Side-chain swaps in a nanobody against a gibberellin regulated protein

This site on a gibberellin regulated protein from Synechococcales posed a mixed chemical problem. Charged and polar groups lay beside aromatic rings and methionines, so a binder had to cover greasy surface without leaving buried polar atoms unpaired.

Target sequence: MNRLTLVLVLLAAGCLASGTARAQDYDMFPSKAAAEQRAKELKCSGVFAMGKDWMPCQNFEAYQKAVSKEK

Starting nanobody: EVQLLESGGGEVQPGGSLRLSCAASGFTLSDYAMSWYRQAPGKQREWVSIIVTSGATAYAESVKGRFTISRDNAKNTLYLQMSSLRAEDTAVYYCARYIGEAGIVIFNDDSFYWGQGTLVTVKP

Computed backbone of the complex, before any changes:
């Protein structure tokens, strides 16, 4: 009998590797609404464009300050 | 191993220009968000500029319109073109690569790979 446990462990590791925001970039979102939700979490206001993506807060300086205060 | 080596610092007169370089090794520079930070004597390190993986850029208000971040992917090198330099721009300038942990964004010394720094002095 094969163990289902090995398959579940691989799926969990795969999910951890693939199921999150881009690990090598900041809070960049393809939708404005997602950036707005993140801004609420950070307790900053507004969003700003970074190329074709959106980031929370009024600008990058405000974003950095908000992330620094989050903990 | 990841290494960042800054160069191009020096002494310059007010209103002058300087171009800083950051040679990256151990990784492909265009795959990561890259930043410039600076630290003046007796002050905390402050953010200057960023270029993200898409090539989009942002600047601190104090340098906007005077500094330009760029990269040359063929040379694996990040640049900071500084113009209209002022006394308050005097600092050690650092190239930084964000490490980036999955699902977490943190801004502290452990969040970046840092270069050694290059000194820019704007003479009064």

All structures and binding changes here were predicted by computation, not observed in an experiment. Each variant was made from the parent, meaning the best design up to that point. Numbering runs sequentially along each chain rather than following an antibody scheme, and every swap was in the binder.

1. Threonine 53 to lysine in CDR2 came with isoleucine 99 to leucine in CDR3. Thr53 had hydrogen-bonded to target Arg22 and Asp25, while Ile99 had no lasting contact. The prediction was essentially no change from the parent, which was kept. The binder shifted, Lys53 only grazed target Asp25, Leu99 stayed unengaged, and binder Tyr32 left target Gln24. A positive charge near an aspartate did not guarantee a salt bridge.

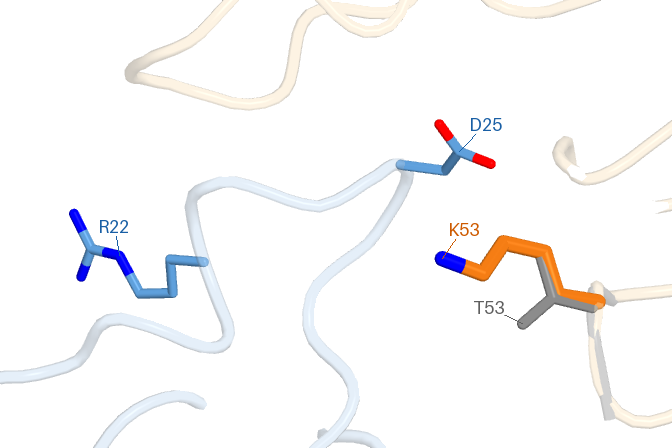
Threonine 53 to lysine, with the old side chain in gray, the new one in orange, and target Arg22 and Asp25 in blue. The close-ups each come from a single predicted structure, whose polar contacts are dashed; the text follows the consensus of the predictions, so the two can differ.

2. The swaps were tyrosine 32 to aspartate in CDR1 and glycine 100 to arginine in CDR3. Tyr32 had rested on target Gln24, and Gly100 had brushed target Ala23 and Gln24. The predicted hold was tighter, and this became the parent. Asp32 found no stable partner, but Arg100 formed a salt bridge with target Asp25, the likelier source of the gain.

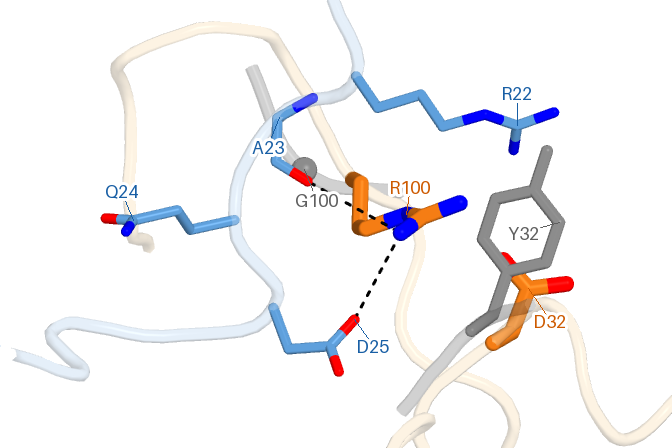
Glycine 100 to arginine and tyrosine 32 to aspartate, with target Arg22 through Asp25.

3. Arginine 100 to glycine, on its own, removed the side chain paired with target Asp25. With glycine back, the binder was predicted to bind far more loosely, and the parent stayed. No reliable pose emerged, which suggested that the salt bridge anchored this parent.

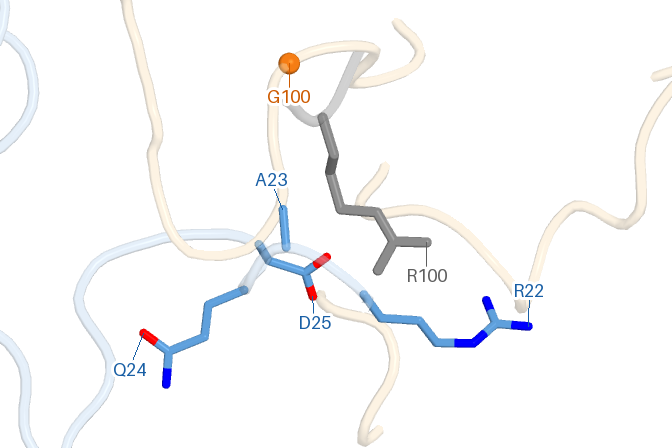
Arginine 100 to glycine, laid onto the parent's pose beside target Arg22 through Asp25.

4. Alanine 102 to isoleucine enlarged a CDR3 residue with no regular target contact. The computed result was a large regression, so alanine was retained. The binder could not be placed with confidence, and contacts offered no explanation. Perhaps the bulky, branched side chain disturbed the loop's shape.

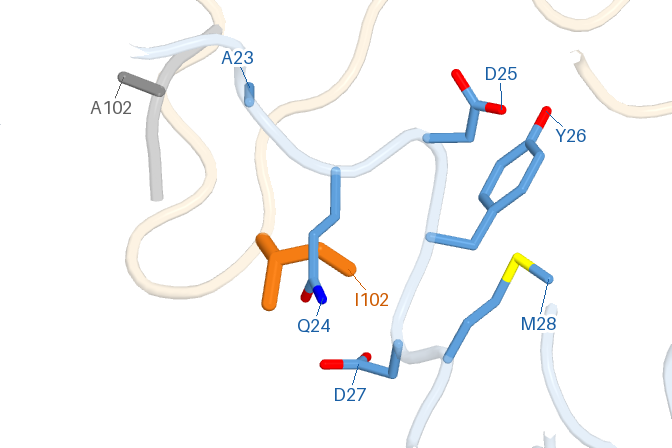
Alanine 102 to isoleucine, laid onto the parent's pose beside target Ala23 through Met28.

5. Aspartate 109 to glutamate lengthened another unengaged CDR3 residue. The modelled hold tightened, and the swap was carried forward. In a shifted pose, Glu109 lay against target Gln64, Lys65 and Ser68, with a backbone hydrogen bond to Ser68. Binder Val105 paired backbone to backbone with target Gln24, and binder Ile104 took over target Tyr26 from binder Ala33, Ile50 and Tyr98. Binder Arg100 no longer held its salt bridge. The extra methylene probably helped CDR3 reach the target helix and settle differently.

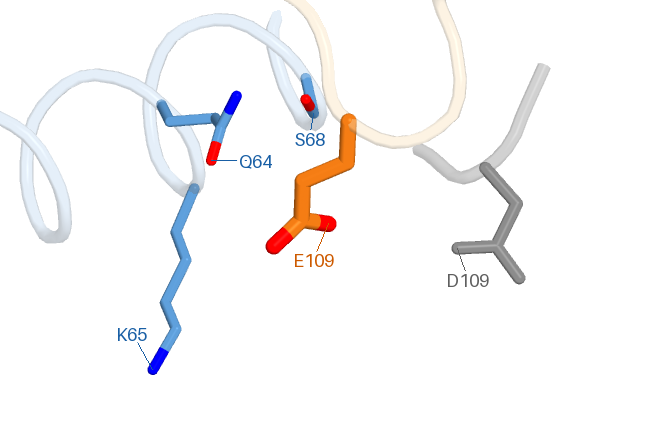
Aspartate 109 to glutamate beside target Gln64, Lys65 and Ser68, with the old binder laid onto the new pose.

6. Isoleucine 50 to proline in CDR2 accompanied valine 105 to serine in CDR3. Ile50 had leaned on target Phe60, and Val105 had shared backbone hydrogen bonds with target Gln24 and Tyr26. With both in place, predicted binding was far looser, and neither was kept. Pro50 still met Phe60, but the binder moved, Ser105 merely skimmed target Val67 and Glu70, and binder Ile104 and Phe107 lost packing. Either swap could have upset the local backbone.

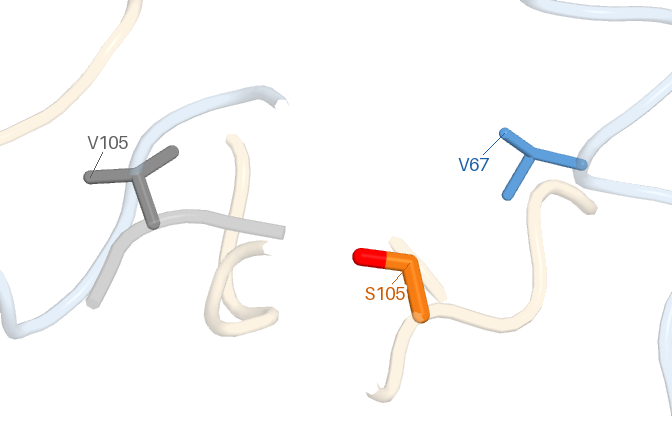
Valine 105 to serine near target Val67, with the old binder laid onto the new pose.

7. Valine 105 to lysine changed only the residue paired with target Gln24 and Tyr26. The prediction fell far below the parent, which stood. In the altered pose, Lys105 had no lasting contact and binder Thr53 lost target Asp25. Valine favors an extended backbone, so it may have supported the pairing by setting the loop's shape.

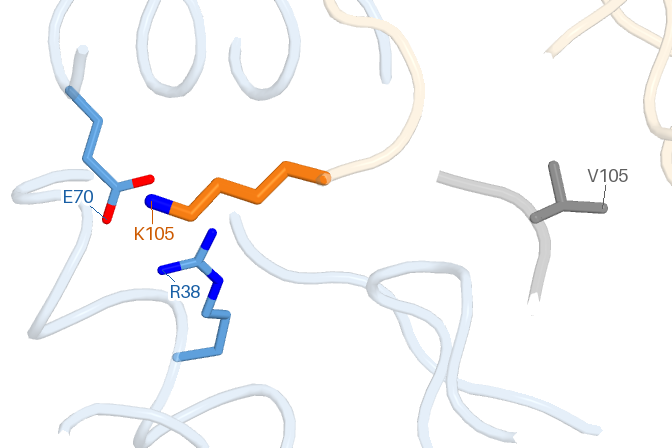
Valine 105 to lysine with target Arg38 and Glu70, the old binder laid onto the new pose.

8. Tyrosine 98 to asparagine and arginine 100 to lysine were combined in CDR3. Tyr98 had sat against target Phe60, while Arg100 had no steady partner. The expected hold was much looser, and the pair was dropped. Asn98 hydrogen-bonded to target Tyr26, and Lys100 bonded to the backbone of target Ala23 and salt-bridged to target Asp25. These gains apparently could not offset a shift that parted binder Ile104 from Tyr26 and binder Val105 from target Gln24.

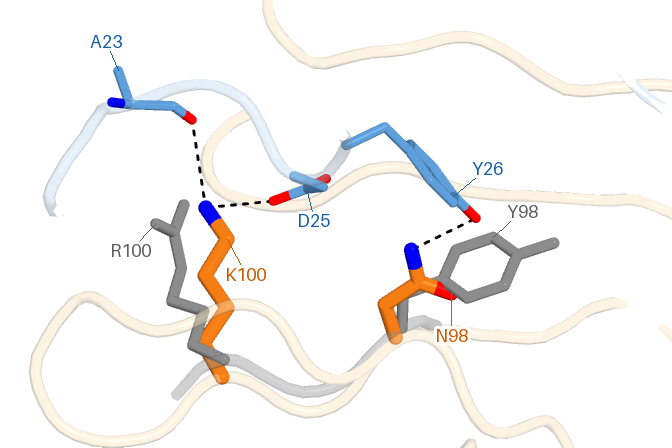
Arginine 100 to lysine and tyrosine 98 to asparagine near target Ala23, Asp25 and Tyr26, with the old binder laid onto the new pose.

9. Tyrosine 98 to glutamine and arginine 100 to histidine again replaced the ring on target Phe60 and the unpaired arginine. Once these were made, the binder was predicted to bind more loosely, so the parent remained. Gln98 brushed target Tyr26, and His100 hydrogen-bonded to target Asp25. The pose moved and binder Val105 lost both backbone bonds, probably a poor trade.

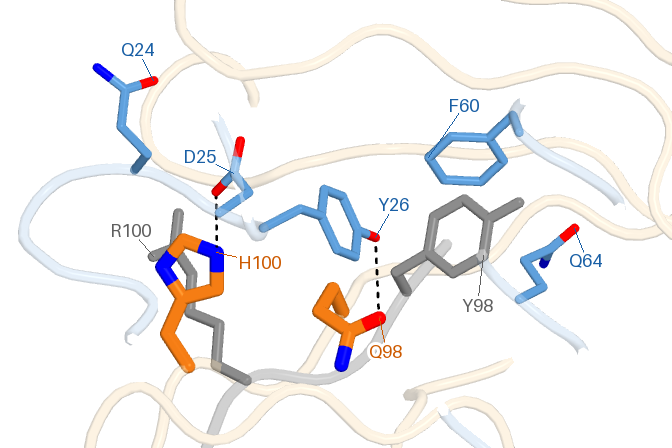
Arginine 100 to histidine and tyrosine 98 to glutamine, with target Asp25, Tyr26 and Phe60.

10. Alanine 56 to tryptophan in CDR2 came with glutamate 109 to tyrosine. Ala56 had touched target Met50, and Glu109 had lain along target Gln64, Lys65 and Ser68. This was a large predicted regression and was discarded. No dependable pose was found. Either ring might have crowded the interface, but their effects could not be separated.

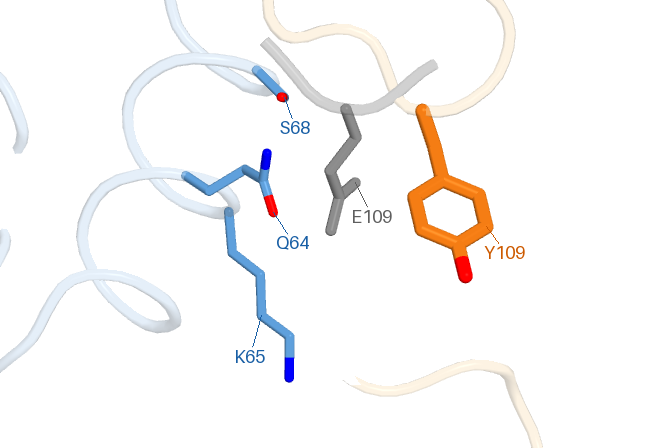
Glutamate 109 to tyrosine, laid onto the parent's pose beside target Gln64, Lys65 and Ser68.

11. The swaps were glutamate 101 to arginine and phenylalanine 112 to isoleucine, both in CDR3. Glu101 had no persistent contact, and Phe112 had grazed target Gln64. The computed hold was tighter, and both passed into the parent. Arg101 was equally unengaged and Ile112 equally marginal, so the contacts did not explain the gain.

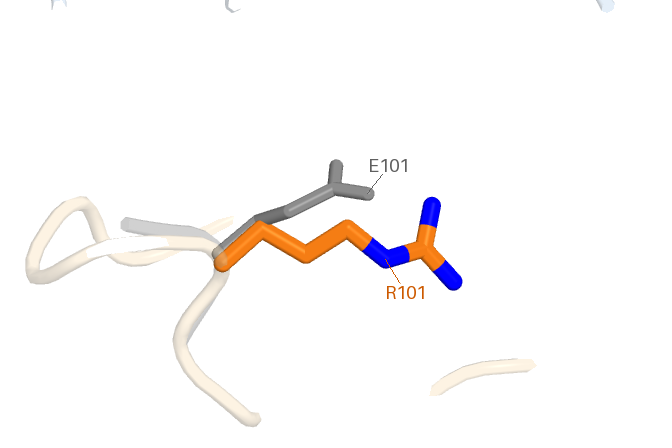
Glutamate 101 to arginine, with the old binder laid onto the new pose and no target residue close enough to draw.

12. Phenylalanine 107 to valine replaced a CDR3 ring nestled among target Asp25, Met55, Phe60 and Tyr63. With valine there, modelled binding was far looser, and phenylalanine stayed. Val107 kept a backbone hydrogen bond to target Gln64 and touched target Tyr26, Phe60 and Tyr63, but missed Asp25 and Met55. The pose shifted, costing binder Ile104 and Val105 contacts too. Valine was probably too small for this hydrophobic space.

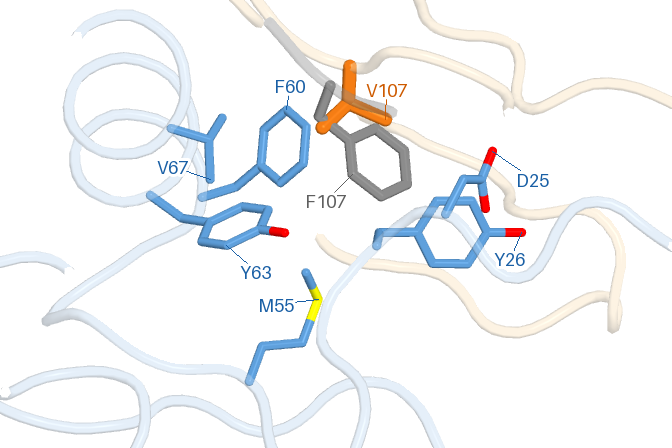
Phenylalanine 107 to valine among target Tyr26, Met55, Phe60 and Tyr63.

13. Tyrosine 98 to arginine altered a residue that by now only skimmed target Phe60 and Gln64. The prediction was a steep regression, leaving the parent in place. Arg98 found no stable partner, the binder moved, and its Val105 lost both backbone bonds. Tyrosine may have braced CDR3 despite its light contact with the target.

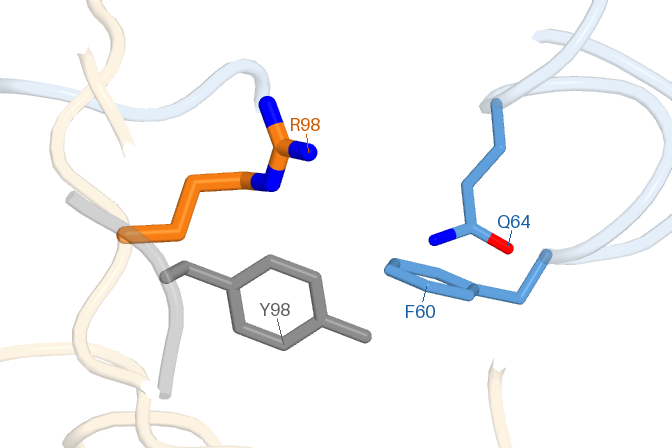
Tyrosine 98 to arginine beside target Phe60 and Gln64.

14. Aspartate 32 to tyrosine restored the starting residue at a CDR1 position with no steady contact. The predicted hold tightened, making this the parent. Tyr32 did not engage the target either, but binder Val52 and Val105 gained packing against target Asp25, as did binder Glu109 against target Ser68. The benefit was presumably indirect, perhaps from removing a negative charge facing an acidic target loop.

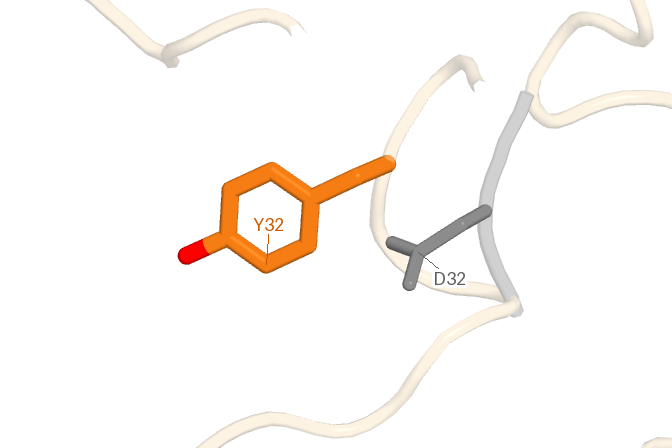
Aspartate 32 to tyrosine, with no target residue close enough to draw.

15. Valine 105 to isoleucine was paired with isoleucine 112 to glutamine. Val105 had bonded to the backbone of target Gln24 and Tyr26 and rested on target Asp25, while Ile112 had brushed target Gln64. With both installed, expected binding was much looser, and neither was kept. Gln112 stayed marginal, and Ile105 reached target Ala23 but lost the Tyr26 bond. Binder Trp47, Asn108 and Glu109 also lost contacts. Extra bulk may have strained the pairing, though Gln112 could have shared the blame.

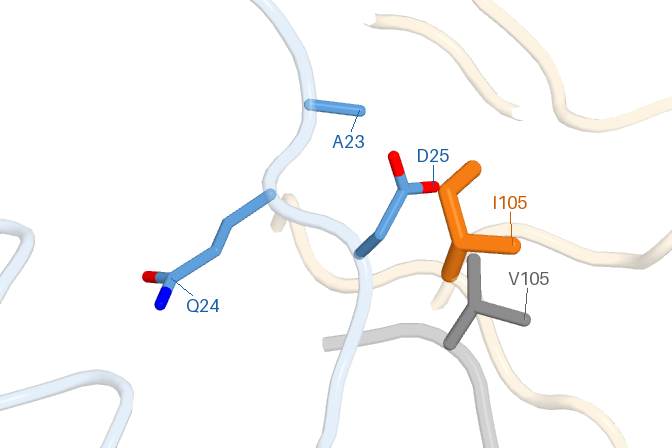
Valine 105 to isoleucine beside target Ala23, Gln24 and Asp25.

16. Isoleucine 104 to leucine came with phenylalanine 107 to isoleucine. Ile104 had covered target Asp25 and Tyr26, and Phe107 had contacted target Asp25, Met55, Phe60 and Tyr63. The computed result was far worse than the parent, which was retained. Leu104 traded its packing for a backbone bond to target Gln24, and Ile107 touched only target Phe60 and Gln64. Binder Val105 and Asn108 lost hydrogen bonds. Given variant 12, the missing ring was a likely contributor.

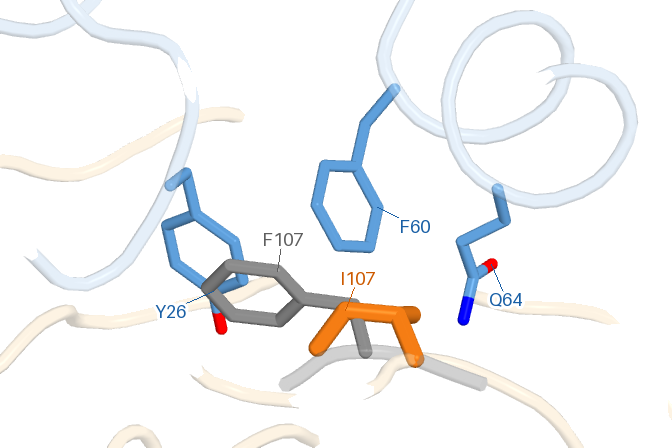
Phenylalanine 107 to isoleucine near target Tyr26, Phe60 and Gln64, with the old binder laid onto the new pose.

17. Arginine 97 to valine and tyrosine 98 to phenylalanine changed the base of CDR3. Arg97 had no lasting contact, and Tyr98 had lightly touched target Phe60 and Gln64. The modelled hold was far looser, and the parent stayed. Phe98 made a backbone hydrogen bond to target Tyr26, but the pose shifted and binder Thr53 lost its bonds to target Asp25. Either original residue might have supported the loop.

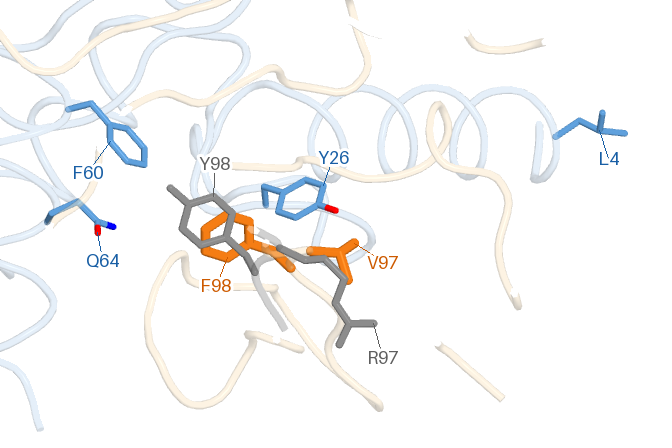
Tyrosine 98 to phenylalanine and arginine 97 to valine, with target Leu4, Tyr26, Phe60 and Gln64.

The best design overall was variant 14, which had a confidently modelled interface and was predicted to bind far better than the start. It carried glycine 100 to arginine, glutamate 101 to arginine, aspartate 109 to glutamate and phenylalanine 112 to isoleucine.

Final sequence: EVQLLESGGGEVQPGGSLRLSCAASGFTLSDYAMSWYRQAPGKQREWVSIIVTSGATAYAESVKGRFTISRDNAKNTLYLQMSSLRAEDTAVYYCARYIRRAGIVIFNEDSIYWGQGTLVTVKP

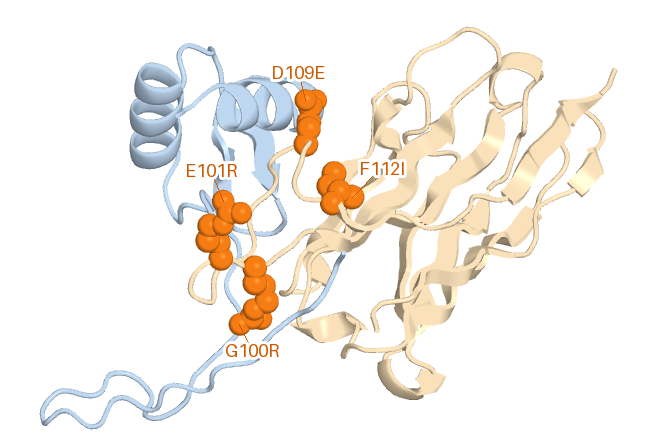
The whole final complex, with the target in pale blue, the binder in pale orange and the side chains that differ from the start as orange spheres.

Against this target, the predictions favored a CDR3 that spanned loop and helix. It needed a large aromatic at binder position 107 against target Met55, Phe60 and Tyr63, and a compact, branched valine at 105 pairing with the backbone of target Gln24 and Tyr26. Binder Ile104 added hydrophobic cover for Tyr26, while binder Asn108 and the long polar Glu109 reached target Val67 and Ser68. Arginine at 100 mattered in the earlier pose, but ended up simply resting on target Ala23.

Outside CDR3, the favored design held target Asp25 with the small polar Thr53 and target Gln64 with framework Tyr37. Binder Trp47 and Ile50 covered target Phe60, and binder Val52, Ala56 and Ala58 met target Met50, though none of these positions was tested alone. Tyrosines at 32 and 98 and the Arg101 and Ile112 pair were preferred despite little direct contact. The predictions argued against shrinking Phe107, replacing Val105 or Tyr98, adding bulk at 102, and gaining new polar contacts at the expense of the backbone pairing.